The starting design is a minibinder of 79 residues, modelled against a ketosteroid isomerase homolog from Actinomycetes.

Starting design: RRRELERIMRRFMRRLERIYRRHGYEAAKRAALRYYRYMDRQGFLARDILSFVSYQYPPYFIIIFPAYKVVKAEKRRRQ

Target: MTTHQPTHQPVRQSTHQRDDSQPAALSTAAEAHPAAFARAFNTGRGAVVDQLYEPGGLLVPRPGEPVTGAARARANQELLDLGLPIQVRPRHTYVAGDLALLIVDWVIEGTGPDGAPVHVAGTATDVARRGADGHWRYVIDNPFGTA

Computed backbone of the complex, before any changes:
């Protein structure tokens, strides 16, 4: 968000603080990272979802096609645009030092656009890492990891 | 009509997978839009196509949904 330079700039600064500065509720426990992602996803806000990844973290929206950065945000935005919540059910969490392998069943389902019933589901094989701040973030988000 | 949709969609999804494998995500998105437009002209409901893909081909949903949005916008302009 580029800052304006009028005489009373502080009033303008408050708009980015409400939406753009709203932090994700990251977790200090690897096994809680999938629920933290679900909460972020369920805000419907791509900027909140993006915080669950390391800056260079990969999303594999389809097997064999990893994306980062803006392409990652666009891929997540397509699912967010459904306006339906994600539900997650962690299956296994394996922690080795600052790395964790997360096996997670997930589903996005409900009444989609035009009243269409929608059901998008998979089993993820994800990698998260504990950062210097103690919070876990995706290194690899691989939602169709068993496909 | 539903039985017909499913047969046509299975043929299309096989073709879409080949395009994706050979030419990647962006080529597959362009093909999905061409196909969606064809189906719209044949009288199939955009929502039924979207729902079918979500249930039967979940990894392809993010390829299909952008095409759905374009076709819906085009249809609104014709009304």

The binder's third helix lies along target residues P113 to H119. Its fourth helix sets nonpolar side chains against the target's L79, L82 and F144, and pairs lysines with the target's E78, D81 and D114. The first two helices reach the target loop around R62. Every structure and outcome here is a prediction, and none comes from measurement. Edits are always to the binder, and each variant is built on and compared with the current lead, the best design so far.

## Y20Q

Y20, in the binder's first helix, rests against target residues R62 and E65. What happens when it becomes glutamine?

The variant ranks better and becomes the current lead. Q20 keeps both contacts and adds a hydrogen bond to R62, while binder R47 gains one to the backbone of target G115. A flexible polar side chain probably suits this charged loop better than a bulky ring.

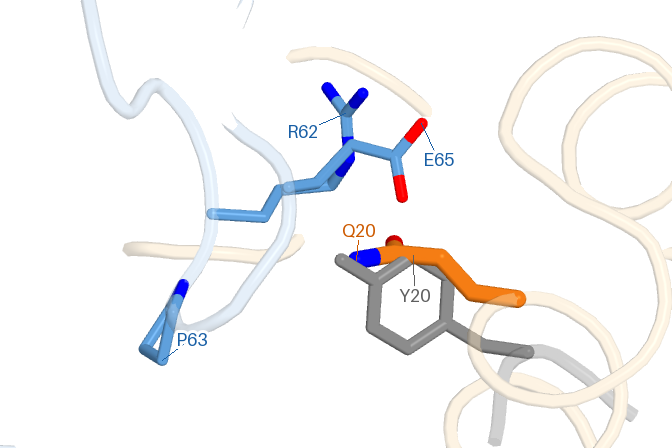
Y20Q beside target R62, P63 and E65, with the old side chain gray, the new one orange and the target's residues blue. Throughout, dashed lines are the polar contacts of just the one model drawn; the text follows the consensus of the predictions, so the two can differ.

## I62L

In the current lead, I62 of the fourth helix touches target P61 and E78. How does its isomer leucine compare?

The edit is predicted to be neutral and is not kept. L62 holds the same contacts and also reaches target L79, while binder R47 loses its bond to target G115. The site seems to accept either aliphatic shape.

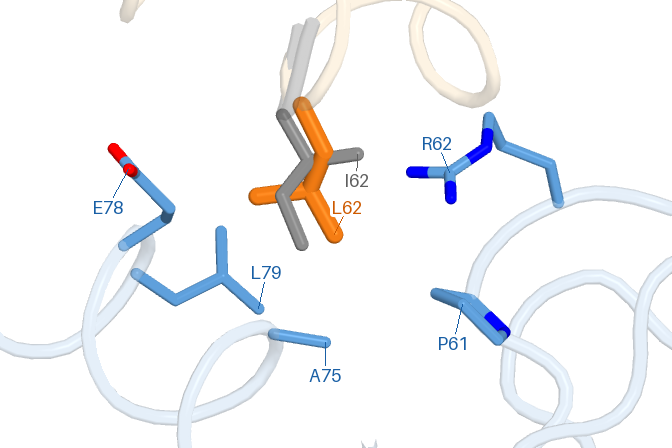
I62L among target P61, R62, A75, E78 and L79.

## Y55M

The binder's Y55, in the third helix, lies against the target strand at P117 and H119. What does methionine do here?

It scores below the current lead. M55 touches the same residues and makes a backbone hydrogen bond with H119, though binder R47 lets go of target G115. A flat ring may cover proline and histidine better than a flexible chain does.

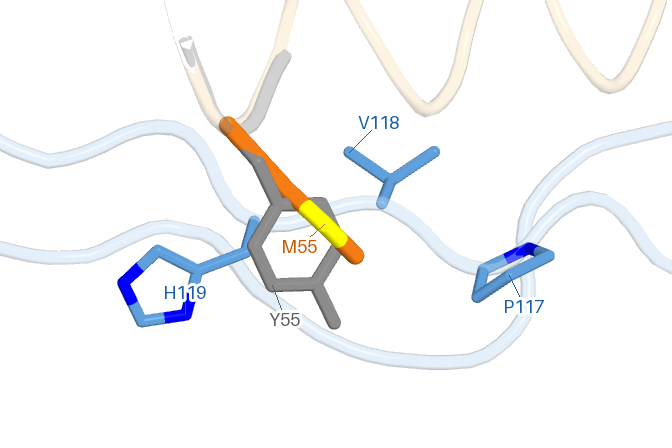
Y55M next to target P117, V118 and H119.

## Q20S + I62F

Binder Q20 hydrogen-bonds to target R62 and touches E65, while binder I62 meets target P61 and E78. How do serine and phenylalanine fare in their places?

Together they are predicted to impair binding. S20 hydrogen-bonds to R62 and E65, and F62 spreads over target P61, A75, L79 and F144, but binder K69 loses its salt bridge to E78. That loss may contribute, although neither edit can be singled out.

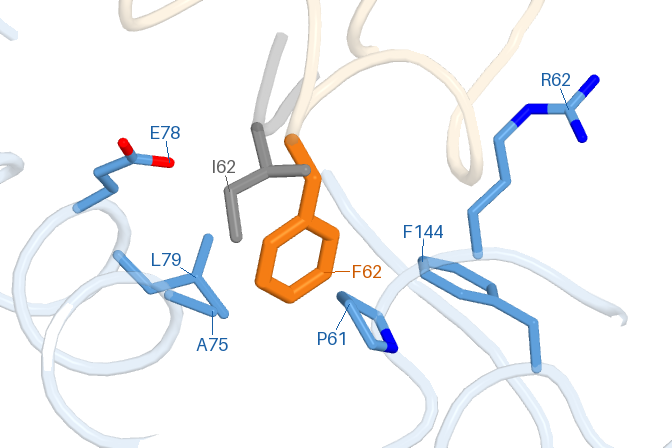
I62F with target P61, A75, E78, L79 and F144.

## K69L

K69, in the binder's fourth helix, forms salt bridges with E78 and D81 on a target helix. What follows if leucine replaces it?

The variant ranks far worse. The binder shifts, L69 settles against target D114, and binder R47 loses its hold on target D114 to A116. The lysine's positive charge probably anchors the helix at this acidic patch, which leucine cannot do.

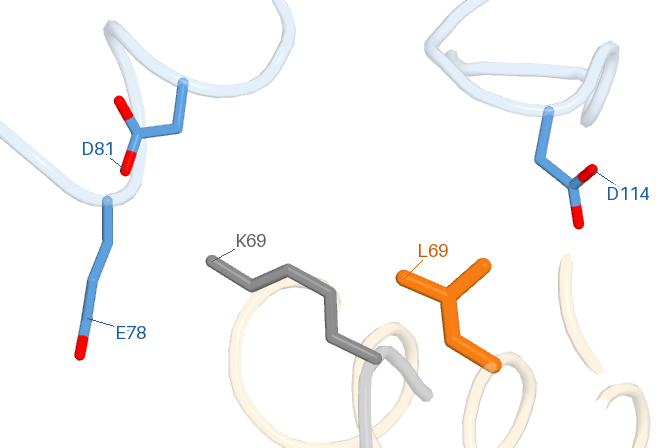
K69L with target E78, D81 and D114.

## F52Y

F52, in the binder's third helix, has no lasting contact with the target. What is the effect of adding a hydroxyl to make tyrosine?

The ranking is essentially unchanged, and F52 stays. Y52 finds no steady partner on the target either, which likely explains why the hydroxyl matters so little.

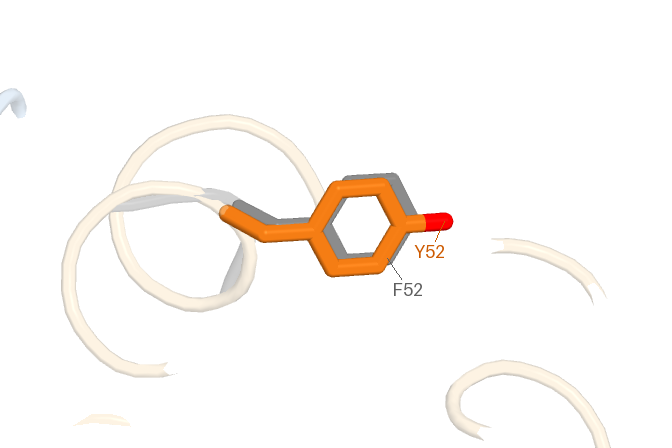
F52Y, with no target residue near enough to show.

## F65N

The binder's F65 sits in the fourth helix against target D81, L82 and P113. How does asparagine perform there?

It is expected to hurt badly. N65 hydrogen-bonds to target E78, and binder Q20 gains a bond to target E65, but the ring's contacts are gone. The new polar links apparently cannot replace a large nonpolar group spanning the target's L82 and P113.

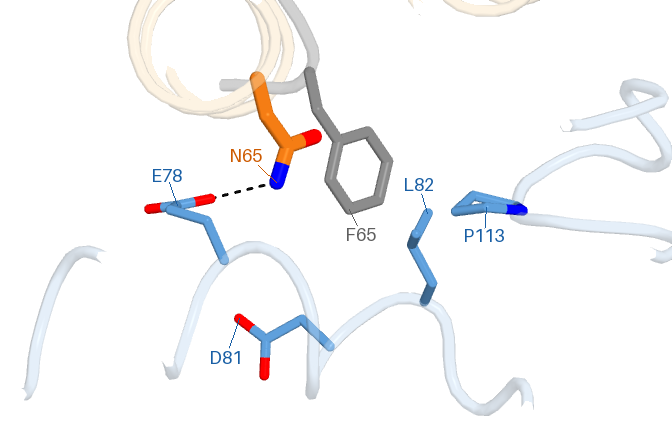
F65N amid target E78, D81, L82 and P113.

## P59Y + P66Y

In the binder's fourth helix, P59 touches target P63 and F144, and P66 touches target E78. What if both binder prolines become tyrosine?

The variant scores about level with the current lead, which stands. Y59 keeps its neighbours and adds target A147, while Y66 has no stable target contact. Binder Q20 moves its hydrogen bond from target R62 to E65. Both edits may be tolerated, or their effects may cancel.

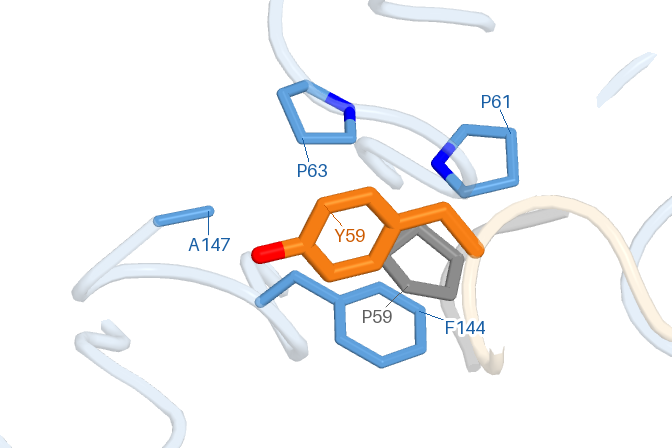
P59Y near target P61, P63, F144 and A147.

## Y55R

Binder Y55 covers target P117 and H119. How does the design respond to arginine at this position?

It ranks worse. R55 touches only H119, and binder L50 and S54 lose contact with target P113 and V118, respectively, although hydrogen bonds appear elsewhere. Taken with methionine, this suggests that the strand prefers an aromatic ring to a long, flexible side chain.

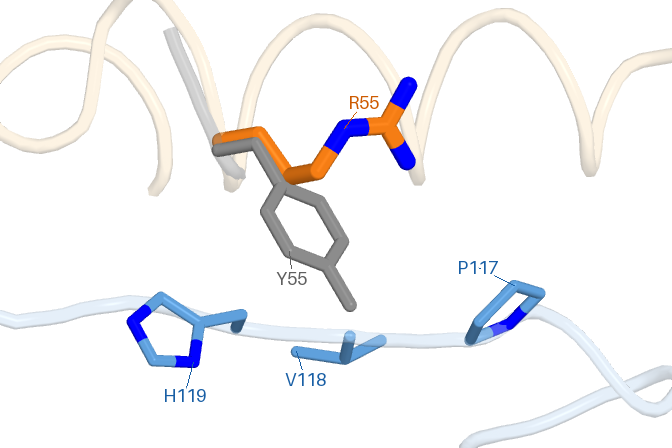
Y55R alongside target P117, V118 and H119.

## I62S + Y68G

Binder I62 contacts target P61 and E78, and binder Y68, further along the fourth helix, leans on target P113. What comes of changing them to serine and glycine?

The pair is predicted to be strongly deleterious. S62 hydrogen-bonds to target R62, G68 makes no lasting contact, and the binder moves, separating its L50 from P113. Lost nonpolar surface and a helix loosened by glycine are plausible causes, but each edit's share is unknown.

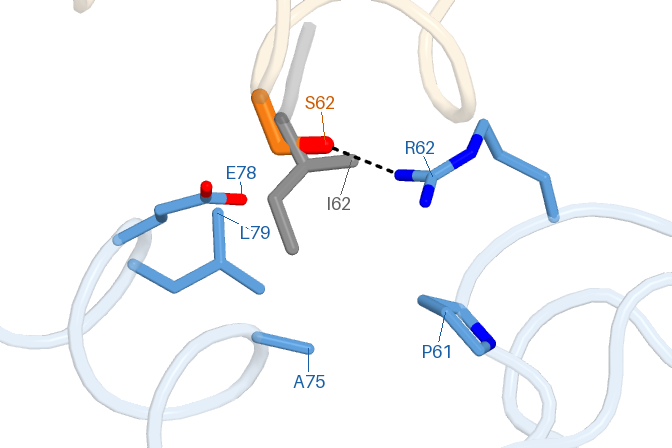
I62S among target P61, R62, A75, E78 and L79.

## P58E

P58, at the start of the binder's fourth helix, lies against target F144. Where does a glutamate here place the variant?

It scores far below the current lead. E58 hydrogen-bonds to target H119 and the backbone of A121 and touches V120 and A121, but leaves F144. Burying a charge near nonpolar residues may cost more than these bonds return, and proline's rigidity may matter too.

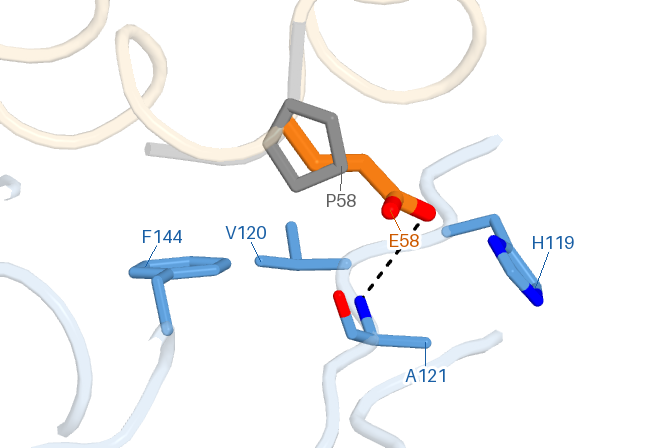
P58E with target H119, V120, A121 and F144.

## S51V

S51, in the binder's third helix, touches target P117 and hydrogen-bonds to its backbone. What does valine bring?

The variant ranks far worse. Its placement on the target is too uncertain for new contacts to be described. Valine has no hydroxyl and is bulkier, so it plausibly both removes the bond and crowds the strand.

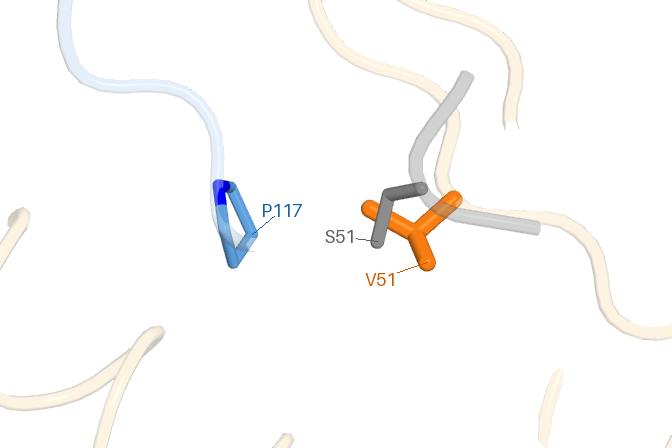
S51V beside target P117.

## S54N

A helical turn later, binder S54 touches target V118 and hydrogen-bonds to the backbone of H119. How does asparagine compare?

This edit is expected to hurt. N54 touches H119 but bonds to the backbone of target P117 instead. The binder shifts, and its R47 and L50 lose contacts. The longer side chain probably upsets the close spacing between helix and strand.

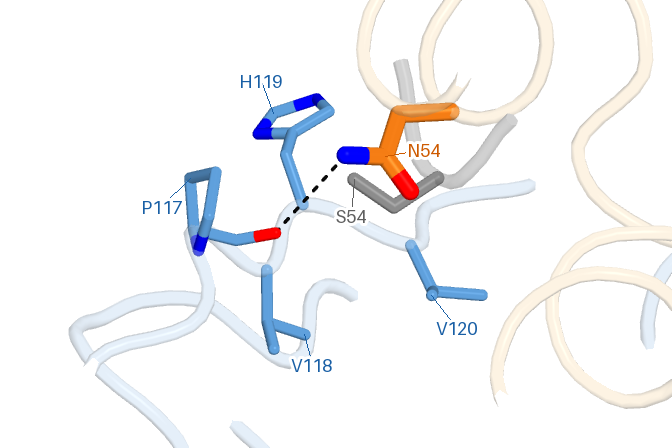
S54N along target P117, V118, H119 and V120.

## P66E

The binder's P66 sits within the fourth helix, touching target E78. What happens when it becomes glutamate?

The variant ranks far better and becomes the current lead, carrying Q20 with it. E66 itself has no steady target contact. The binder repositions so that its Y25 hydrogen-bonds to E78, and its R47 moves from target D114 to A116 over to P117. Replacing a proline may relax the helix, but the earlier variant containing P66Y was neutral, so proline removal may not be enough. The contacts do not explain why glutamate suits this spot.

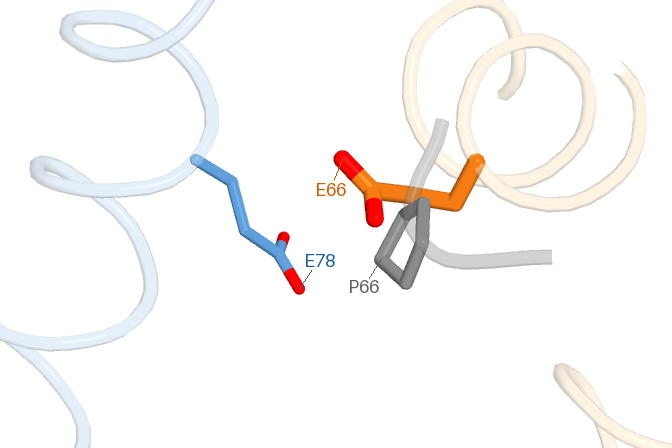
P66E near target E78.

## R47K

In the current lead, R47 of the third helix rests on target P117. What difference does lysine make?

The predicted effect is neutral, so arginine remains. K47 touches P117 as well, suggesting that either long, positively charged side chain can serve.

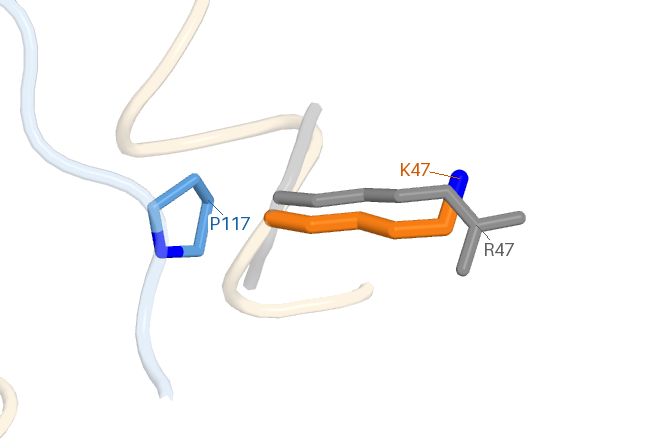
R47K next to target P117.

## S54D

Binder S54 now touches target H119 and hydrogen-bonds to its backbone. How does aspartate fare?

It is predicted to impair binding severely. D54 keeps both interactions, and binder F65 gains contact with target P113, so the contacts alone do not account for the drop. As with asparagine, extra size may be a burden, here compounded by a charge partly shielded from water.

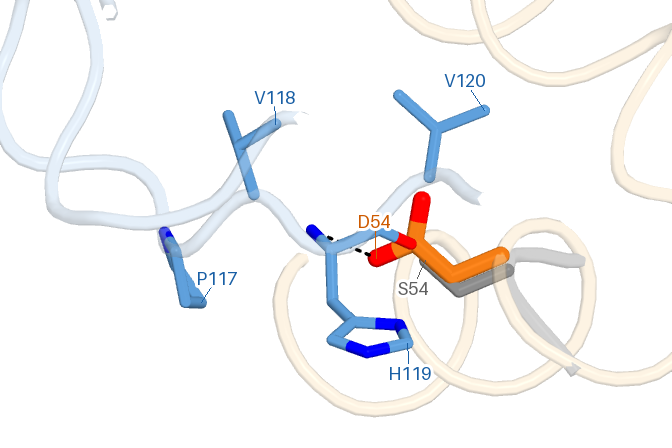
S54D along target P117, V118, H119 and V120.

## Q20H + A32G

Binder Q20 hydrogen-bonds to target R62 and touches E65, while A32, in the binder's second helix, has no regular target contact. What results from histidine and glycine at these positions?

The variant scores above the current lead and replaces it, so both edits are kept. H20 lies against R62 and hydrogen-bonds to E65, and G32 stays off the interface. Among other adjustments, binder A46 and R47 now touch target D114. Histidine may fit the loop well, but an indirect effect of glycine cannot be excluded.

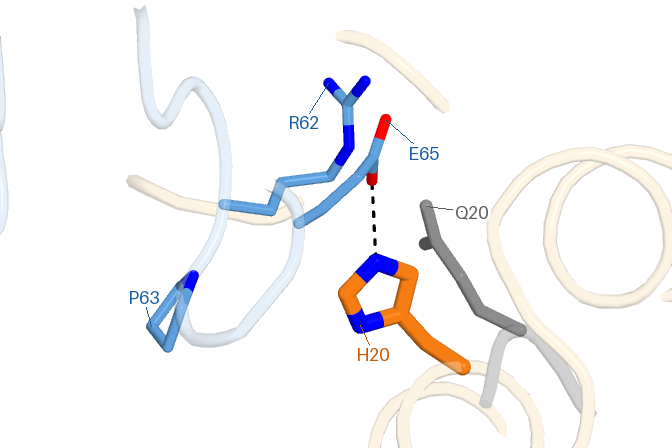
Q20H beside target R62, P63 and E65.

## H20D

Binder H20 rests on target R62 and hydrogen-bonds to E65. What is the effect of aspartate here?

The two designs rank about equally, and histidine stays. D20 forms a salt bridge with R62 but also sits close to the negative E65, so attraction and repulsion may offset each other.

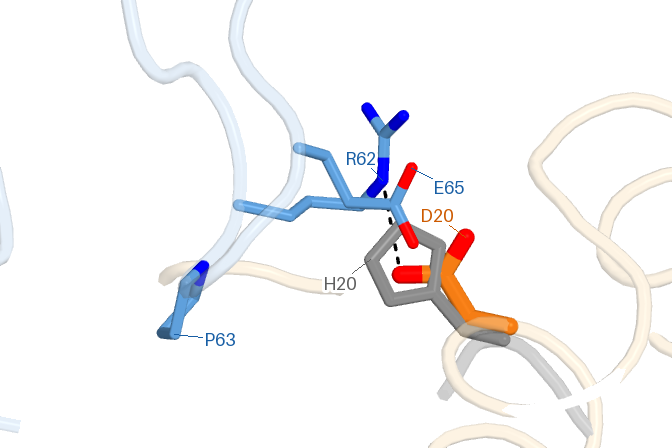
H20D with target R62, P63 and E65.

## What the predictions favor

The best design overall carries Y20H + A32G + P66E. It ranks far better than the start, and its interface is predicted with confidence.

Final design: RRRELERIMRRFMRRLERIHRRHGYEAAKRAGLRYYRYMDRQGFLARDILSFVSYQYPPYFIIIFEAYKVVKAEKRRRQ

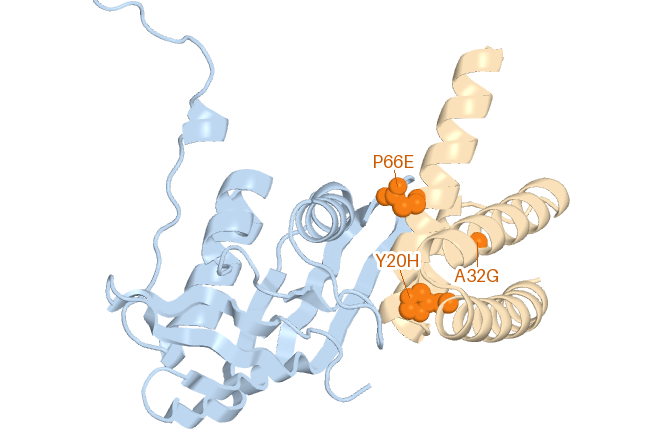
The whole final complex, with the target pale blue, the binder pale orange and the side chains that differ from the start as orange spheres.

Along the target strand from P117 to H119, the predictions favor small hydroxyl side chains that bond to the backbone, as binder S51 and S54 do, with an aromatic ring at binder position 55. Valine at 51, asparagine or aspartate at 54, and methionine or arginine at 55 all rank lower.

In the binder's fourth helix, they favor nonpolar packing flanked by positive charge: P58 on target F144, F65 across target L82 and P113, isoleucine or leucine at 62, and K69 facing target D81. Binder Y68 is worth retaining, though it is changed only alongside I62. Binder F61 and K72 also sit in the interface but are untested. Trading this packing for polar groups, or removing the charge at 69, is expected to be costly, and new hydrogen bonds are no assurance of a gain.

Facing target R62 and E65, a polar residue such as glutamine or histidine is favored at binder position 20, with no further advantage from a negative charge. At binder position 66, glutamate is strongly preferred to proline, even though it ends up near the like charge of target E78. Its benefit may lie in how the whole binder sits.